Mutating a minibinder against a DUF4864 protein

The target was a DUF4864 domain-containing protein from Neisseriales.

Target sequence: MRKIVTFLIIIYSTNALALAREFPANTIFAILKSVNYPQITIQEIPSNWGSSMLGLFFLSSATMQMTPASILRDQNNNNQVQNYIYNIINQPVAIQPDYQGRVWLIWYLTDEETHWIINNKYNIWK

Starting binder: SLKKLQKRIGDMMDEAAPSYSNKEMIEVMELAKRYLKLGGAEKLSEVVDSGASPKAFVDMMLRVAEKMKAAGDDSDEMLEAAADEEAEEVIAQQ

Co-folded model of the target and the binder:
Amino acid sequence: MRKIVTFLIIIYSTNALALAREFPANTIFAILKSVNYPQITIQEIPSNWGSSMLGLFFLSSATMQMTPASILRDQNNNNQVQNYIYNIINQPVAIQPDYQGRVWLIWYLTDEETHWIINNKYNIWK
Amino acid sequence: SLKKLQKRIGDMMDEAAPSYSNKEMIEVMELAKRYLKLGGAEKLSEVVDSGASPKAFVDMMLRVAEKMKAAGDDSDEMLEAAADEEAEEVIAQQ
């Protein structure tokens, strides 16, 4: 048991630069388009960049509400004050909703995380 | 046609994408779509028909983004002027 856990930790540690964070299954992956606090507007991450150029394919948009309890985390997984949300406009984000569909936790995604989400087609919007 | 142009631009973006960050590709996607809505299809067709590479196209759009940021001007007029200028420079390099 202990040796298996140590081996798994070593494997994750050797890949930490590529995929440091695990996201729960109900996580929303999106582009943060605009902020009118406490309202945010999010947009679907395209399945590939080229498909976004076709006139018949539009990226879905939605709104969500932040709350005073909403947690923001940067690309290093450090907690940030809520006004940090203005620094990540037009960037890829991951959002954990609460039971009412409001923002419980929002992460500023790395390029590697976003690439993985696109390549594995892990997009709740579809 | 516009549809064929959009497909060729999309194919160039997909080919170039591994060389760019997701931030850069988001910005190119948004500016290219916005420029097309402003009537930039003729200019973009000239860029494609000139033989510009996928990388040249993406770099062109990123230079447009940088010009707009440096000017502090995110207007449609600024986008159209900057994109026209950068496209002409790309066409001239071919």

All structures and binding outcomes here were computed, and none was measured.

The first variant was Gln6Tyr, in the binder's first helix, where glutamine hydrogen-bonded to the backbone of target Met53. The predicted verdict was an impaired binder. No reliable complex emerged, perhaps because a rigid ring could not reproduce the amide's bond. The starting design remained the current lead.

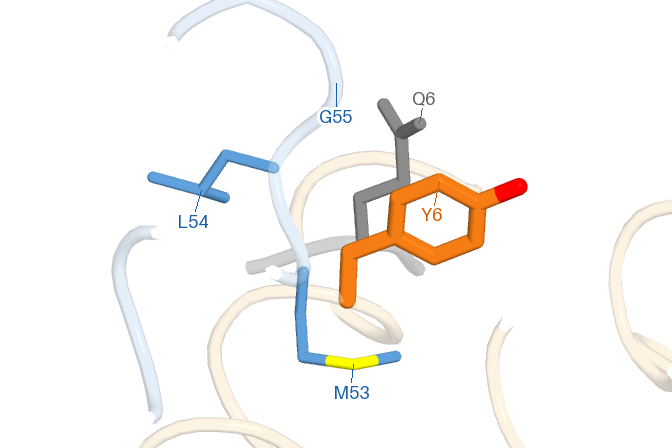
Gln6Tyr near target Met53, Leu54 and Gly55, with the old side chain gray, the new one orange and target residues blue. The close-ups each come from a single predicted structure, whose polar contacts are dashed; only those that persist from model to model count as bonds in the text.

Next came Lys7Leu, Ser21Asp and Lys23Met. Lys7 and the loop residue Ser21 grazed target Leu54 and Asp111, respectively, while Lys23, in the second helix, rested on target Gln91. The predicted outcome was a loss of binding. The pose was uncertain, though the new aspartate may have been repelled by target Asp111.

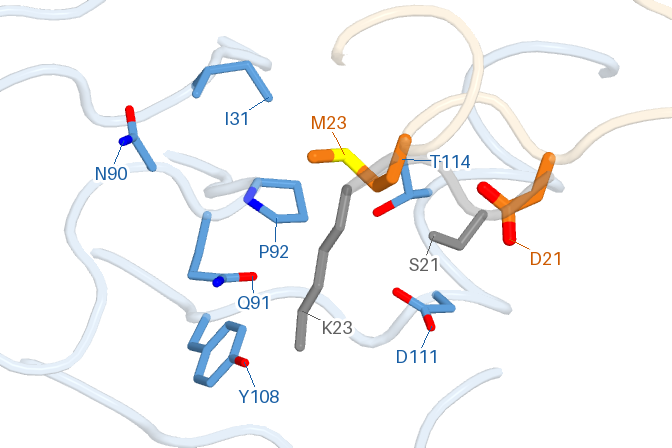
Lys23Met and Ser21Asp near target Gln91 and Asp111.

Asp14Tyr, Ser21Glu and Ile26Val were combined. Asp14 hydrogen-bonded to the backbone of target Trp49 and Gly50, Ser21 skimmed target Asp111, and Ile26 lay against target Ile31, Trp49 and Asn90. The variant looked like a far worse binder than the current lead in the prediction. It had no dependable pose, and lost backbone bonds, charge repulsion and reduced packing were all possible causes.

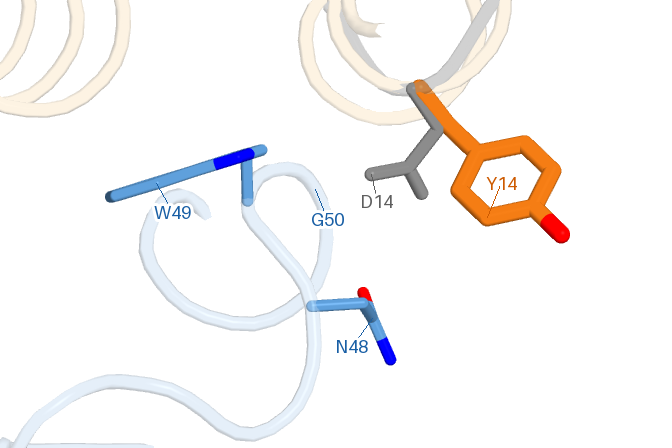
Asp14Tyr overlaid on the earlier pose, near target Asn48, Trp49 and Gly50.

Asp14Leu and Ile26Met changed two of those sites again, joined by Met25Gln, where methionine leaned on target Trp49. The computed verdict was a severely impaired binder. Its placement was unresolved. Leucine's side chain cannot hydrogen-bond, and glutamine probably suited the tryptophan less well than methionine.

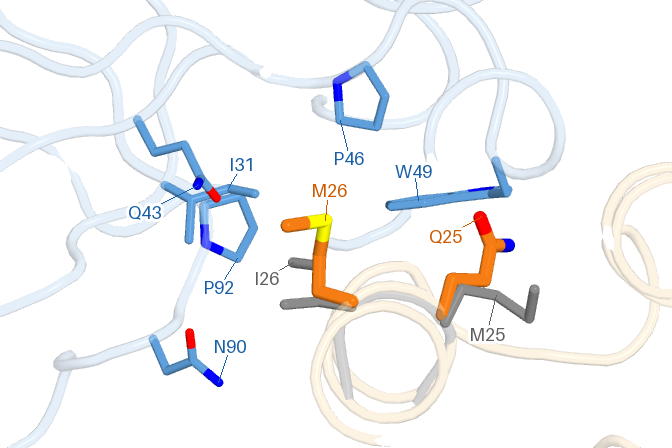
Ile26Met and Met25Gln overlaid on the earlier pose, near target Ile31, Trp49 and Asn90.

Ile9Pro replaced a first-helix residue that touched target Met53. The outcome was a large loss of predicted binding. No convincing complex formed. Proline lacks the backbone hydrogen a helix needs, so it probably distorted the helix while removing a hydrophobic contact.

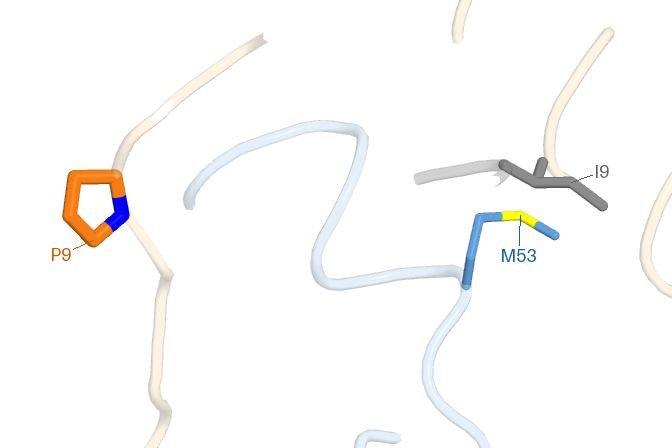
Ile9Pro overlaid on the earlier pose, beside target Met53.

Ala17His was paired with Ile26Asn. Ala17, in the first helix, only brushed target Trp49, whereas Ile26 met target Ile31, Trp49 and Asn90. As modeled, this looked like a worse binder than the current lead. The pose was unreliable, and a polar amide may have been a poor fit for that largely hydrophobic patch.

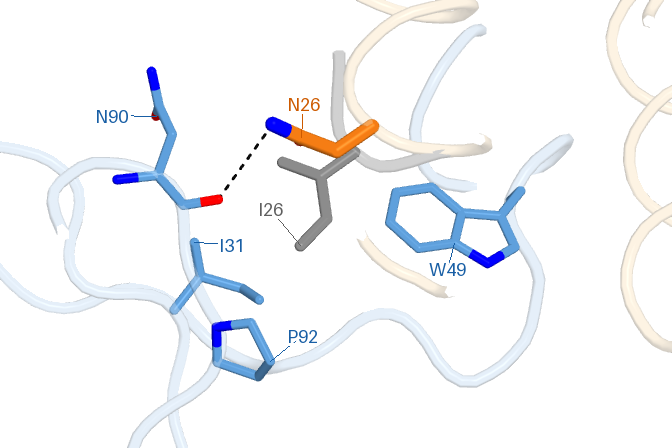
Ile26Asn near target Ile31, Trp49 and Asn90.

Ala17His was then paired with Asn22Phe in the second helix. Asn22 touched target Thr114 and bonded through its backbone to target Asp111. The predicted verdict was an equivalent binder. His17 settled against target Trp49, and Phe22 kept the backbone bond while reaching target Ile31, Ile45, Pro46, Trp49, Pro92, Thr114 and Ile118. Binder Lys23, Ile26 and Met29 each lost a contact, possibly offsetting those gains. The starting design stayed the current lead.

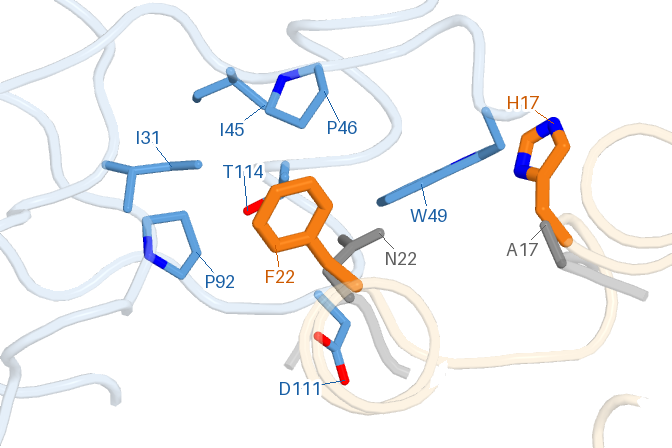
Asn22Phe and Ala17His near target Ile31, Trp49, Pro92 and Thr114.

Ala17His and Asn22Phe were repeated with Pro18Glu, at a first-helix proline with no steady target contact. The predicted outcome was a gain in binding. Phe22 occupied the same hydrophobic pocket, His17 and Glu18 both hydrogen-bonded to target Asn119, and the backbone of binder Tyr20 bonded to target His115. Only Pro18Glu separated this variant from the previous one, so it made the difference in this background, perhaps by letting the helix end relax toward the target. All three mutations were carried forward.

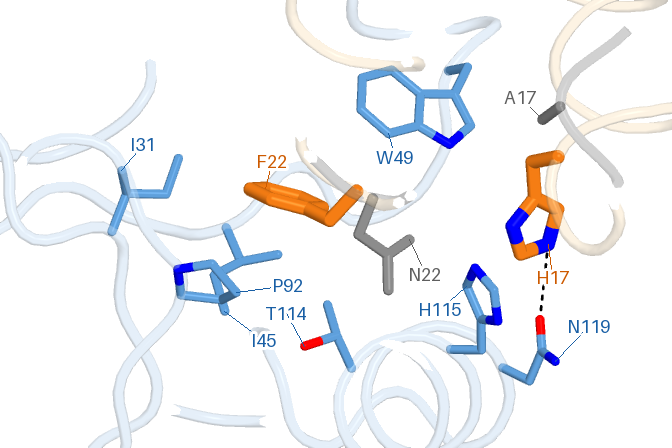
Asn22Phe and Ala17His near target Ile31, Trp49, His115 and Asn119.

Lys23Glu and Met25Tyr followed. Lys23 now scarcely reached target Gln91, and Met25 still lay on target Trp49. This looked like a far worse binder than the current lead in the model. With no trustworthy pose, crowding by the tyrosine could not be distinguished from the charge reversal.

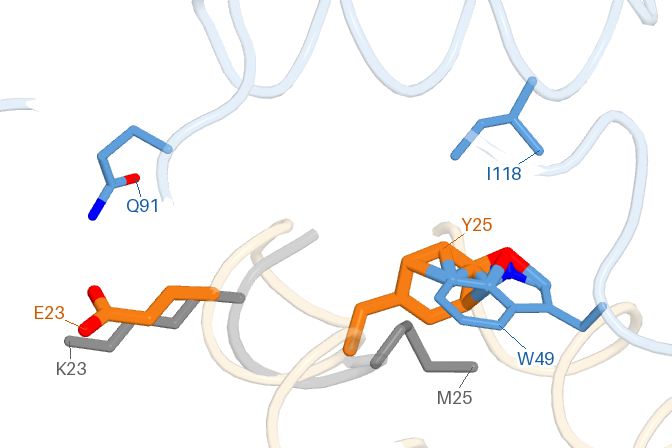
Met25Tyr and Lys23Glu near target Trp49, Gln91 and Ile118.

Gly10Ala and Met29Ala changed one site in each helix. Gly10 made glancing contact with target Trp49, Gly50 and Met53, and Met29 rested on target Trp49. The computed verdict was a greatly improved binder. The pose shifted, bringing Ala10 against target Gly50 and Ser51, and Ala29 against target Met53 and Leu54. Binder Ile9 and Met13 also gained target Leu54, although Glu18 lost its bond to target Asn119. Alanine favors helices more than glycine does, and trimming Met29 may have made room for the target's hydrophobic pair. Neither mutation was tested alone, and both entered the current lead.

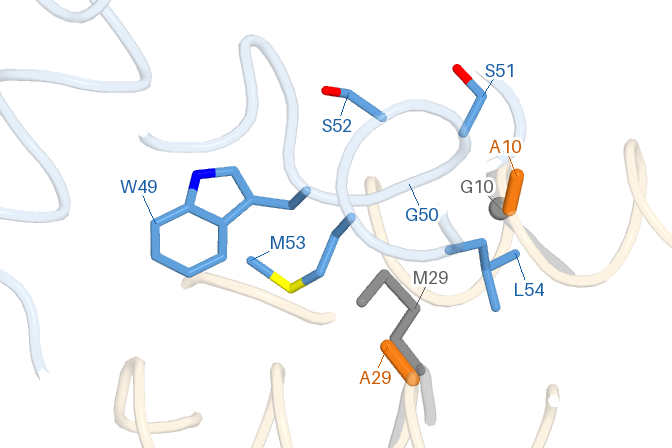
Met29Ala and Gly10Ala near target Gly50, Ser51, Met53 and Leu54.

Phe22Met and Ala29Leu came next. Phe22 sat among target Ile31, Trp49, Met53, Pro92, Thr114 and Ile118, and Ala29 met target Met53 and Leu54. The predicted outcome was a large loss of binding. The binder found no clear position. Methionine may have underfilled the pocket, or leucine may have restored unwelcome bulk.

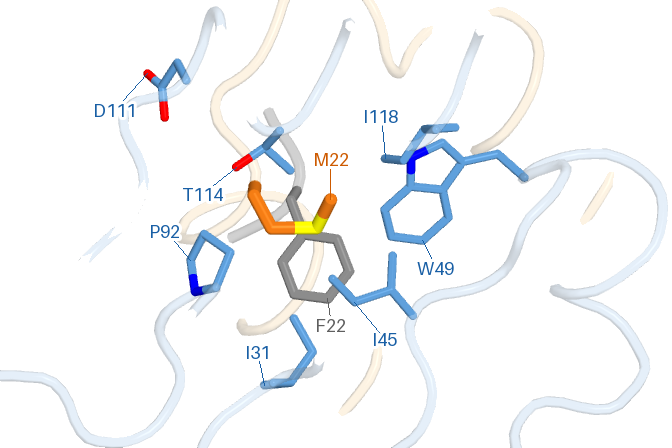
Phe22Met near target Ile31, Trp49, Pro92 and Ile118.

His17Ala and Glu18Pro restored two starting residues, alongside Phe22Ile at the pocket. His17 touched target Trp49 and made a backbone bond to target His115, which Glu18 only grazed. The modeled variant looked like a far worse binder than the current lead. Its pose was uncertain, but it had given up both rings and regained a stiff proline, any of which could have mattered.

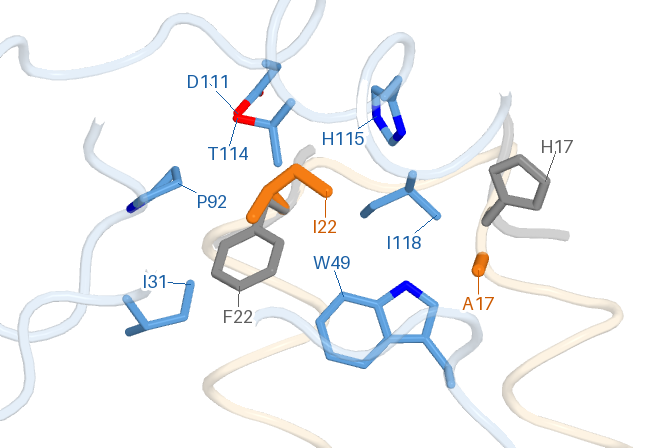
Phe22Ile and His17Ala near target Ile31, Trp49, His115 and Ile118.

His17Ala was next combined with Ile26Leu, where isoleucine now lay on target Met53. The predicted verdict was a severely impaired binder. Ala17 hardly reached target Trp49 or His115, and Leu26 met target Trp49 instead of Met53. Binder Phe22 lost target Met53 and Ala29 lost target Leu54, suggesting that one or both mutations loosened the wider fit.

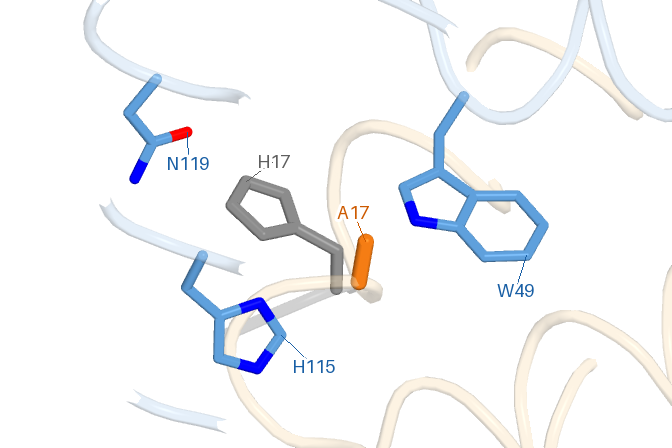
His17Ala near target Trp49, His115 and Asn119.

Ile26Asn was tested alone at that same contact with target Met53. The computed outcome was a large loss of binding. Asn26 still touched the methionine, but binder Met13 and Phe22 no longer did, and Phe22 also lost target Ile118. Glu18 regained its bond to target Asn119, which evidently did not compensate. The polar side chain probably disturbed the hydrophobic cluster.

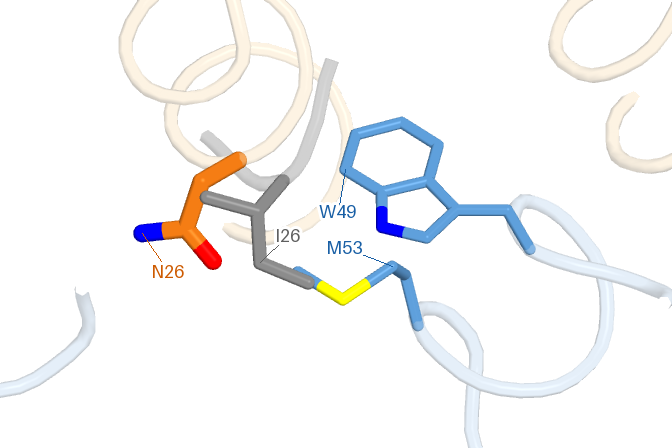
Ile26Asn near target Trp49 and Met53.

Glu30Ser replaced a second-helix glutamate that hydrogen-bonded to target Asn90. In the prediction, it looked like a better binder than the current lead. Ser30 made no steady target contact, so the contacts did not explain the gain. The mutation was kept.

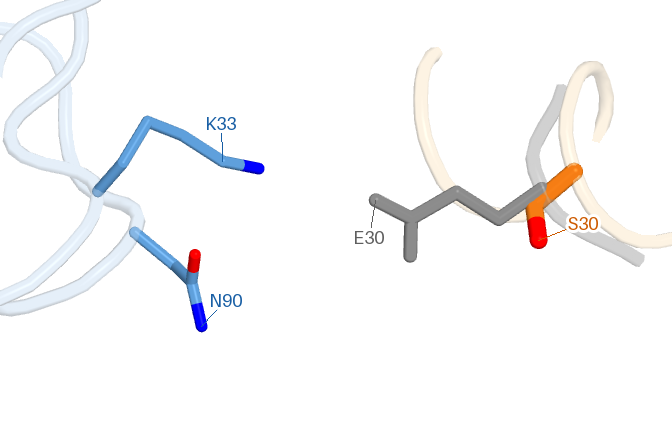
Glu30Ser near target Lys33 and Asn90.

Phe22Tyr and Met25Leu altered the pocket residue and a neighbor, both of which touched target Trp49 and Met53. The predicted verdict was a severely impaired binder. No pose was well supported. Burying a hydroxyl may have been costly, or branched leucine may have fitted less well than flexible methionine.

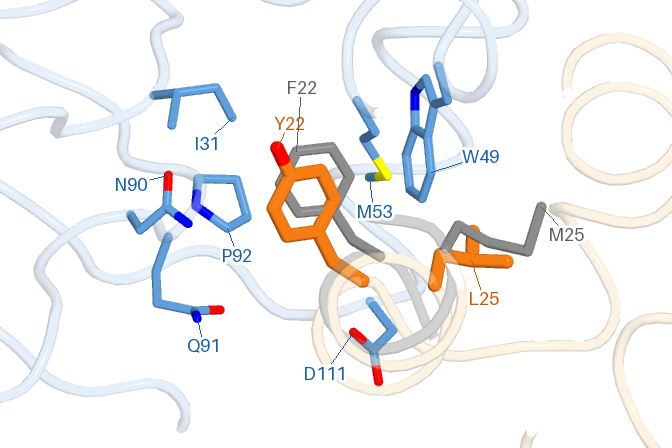
Phe22Tyr and Met25Leu near target Ile31, Trp49, Met53 and Pro92.

Ile9Phe, Glu18Leu and Met25Trp were introduced together. Ile9 lay on target Leu54, Glu18 brushed target His115, and Met25 bridged target Trp49 and Met53. The predicted outcome was a large loss of binding. The complex was unresolved, though the larger rings may have crowded the interface.

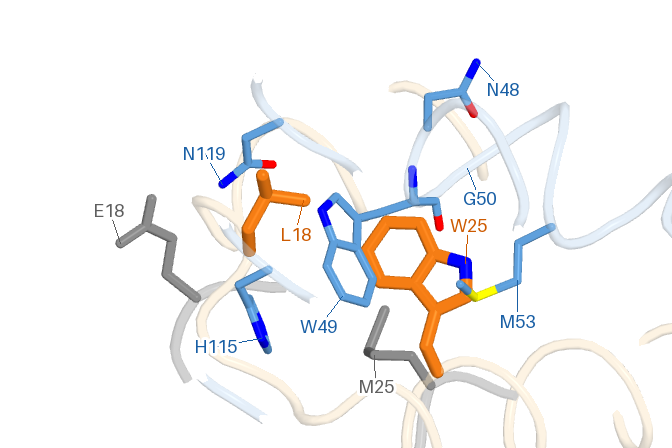
Met25Trp and Glu18Leu overlaid on the earlier pose, near target Trp49, Met53 and His115.

The best design carried Gly10Ala, Ala17His, Pro18Glu, Asn22Phe, Met29Ala and Glu30Ser. It was predicted to bind far better than the start, with a confidently modeled interface.

Final binder: SLKKLQKRIADMMDEAHESYSFKEMIEVASLAKRYLKLGGAEKLSEVVDSGASPKAFVDMMLRVAEKMKAAGDDSDEMLEAAADEEAEEVIAQQ

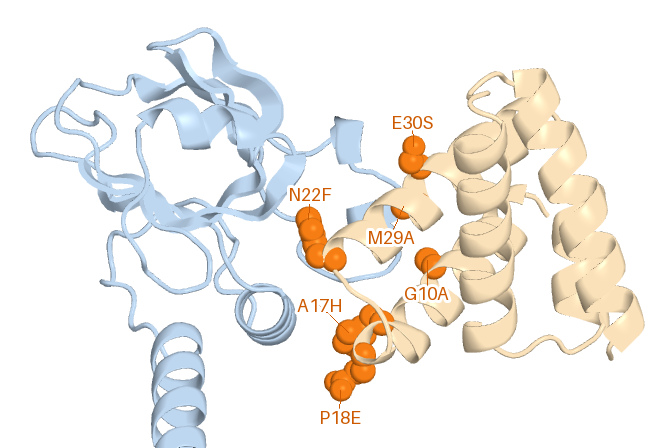
The final complex, with the target pale blue, the binder pale orange and side chains that differ from the start as orange spheres.

For this target, the predictions favored close hydrophobic packing around its Trp49, Met53 and Leu54, supplied by binder Ile9, Met13, Met25 and Ile26, with small alanines at binder positions 10 and 29. They favored Phe22 in the pocket lined by target Ile31, Pro46, Trp49, Pro92, Thr114 and Ile118, with its backbone bonded to target Asp111. Nearby, they favored binder His17 against target Trp49, His115 and Asn119, and glutamate over proline at binder position 18. Serine was preferred to glutamate at binder position 30, despite the lost hydrogen bond.

The clearest changes to avoid in the binder were proline at 9, asparagine at 26 and, in the starting pose, tyrosine at 6. Replacing Asp14, Phe22 or Met25, or placing an acid at 21, also accompanied predicted losses, but always alongside other mutations, so those cautions were less certain.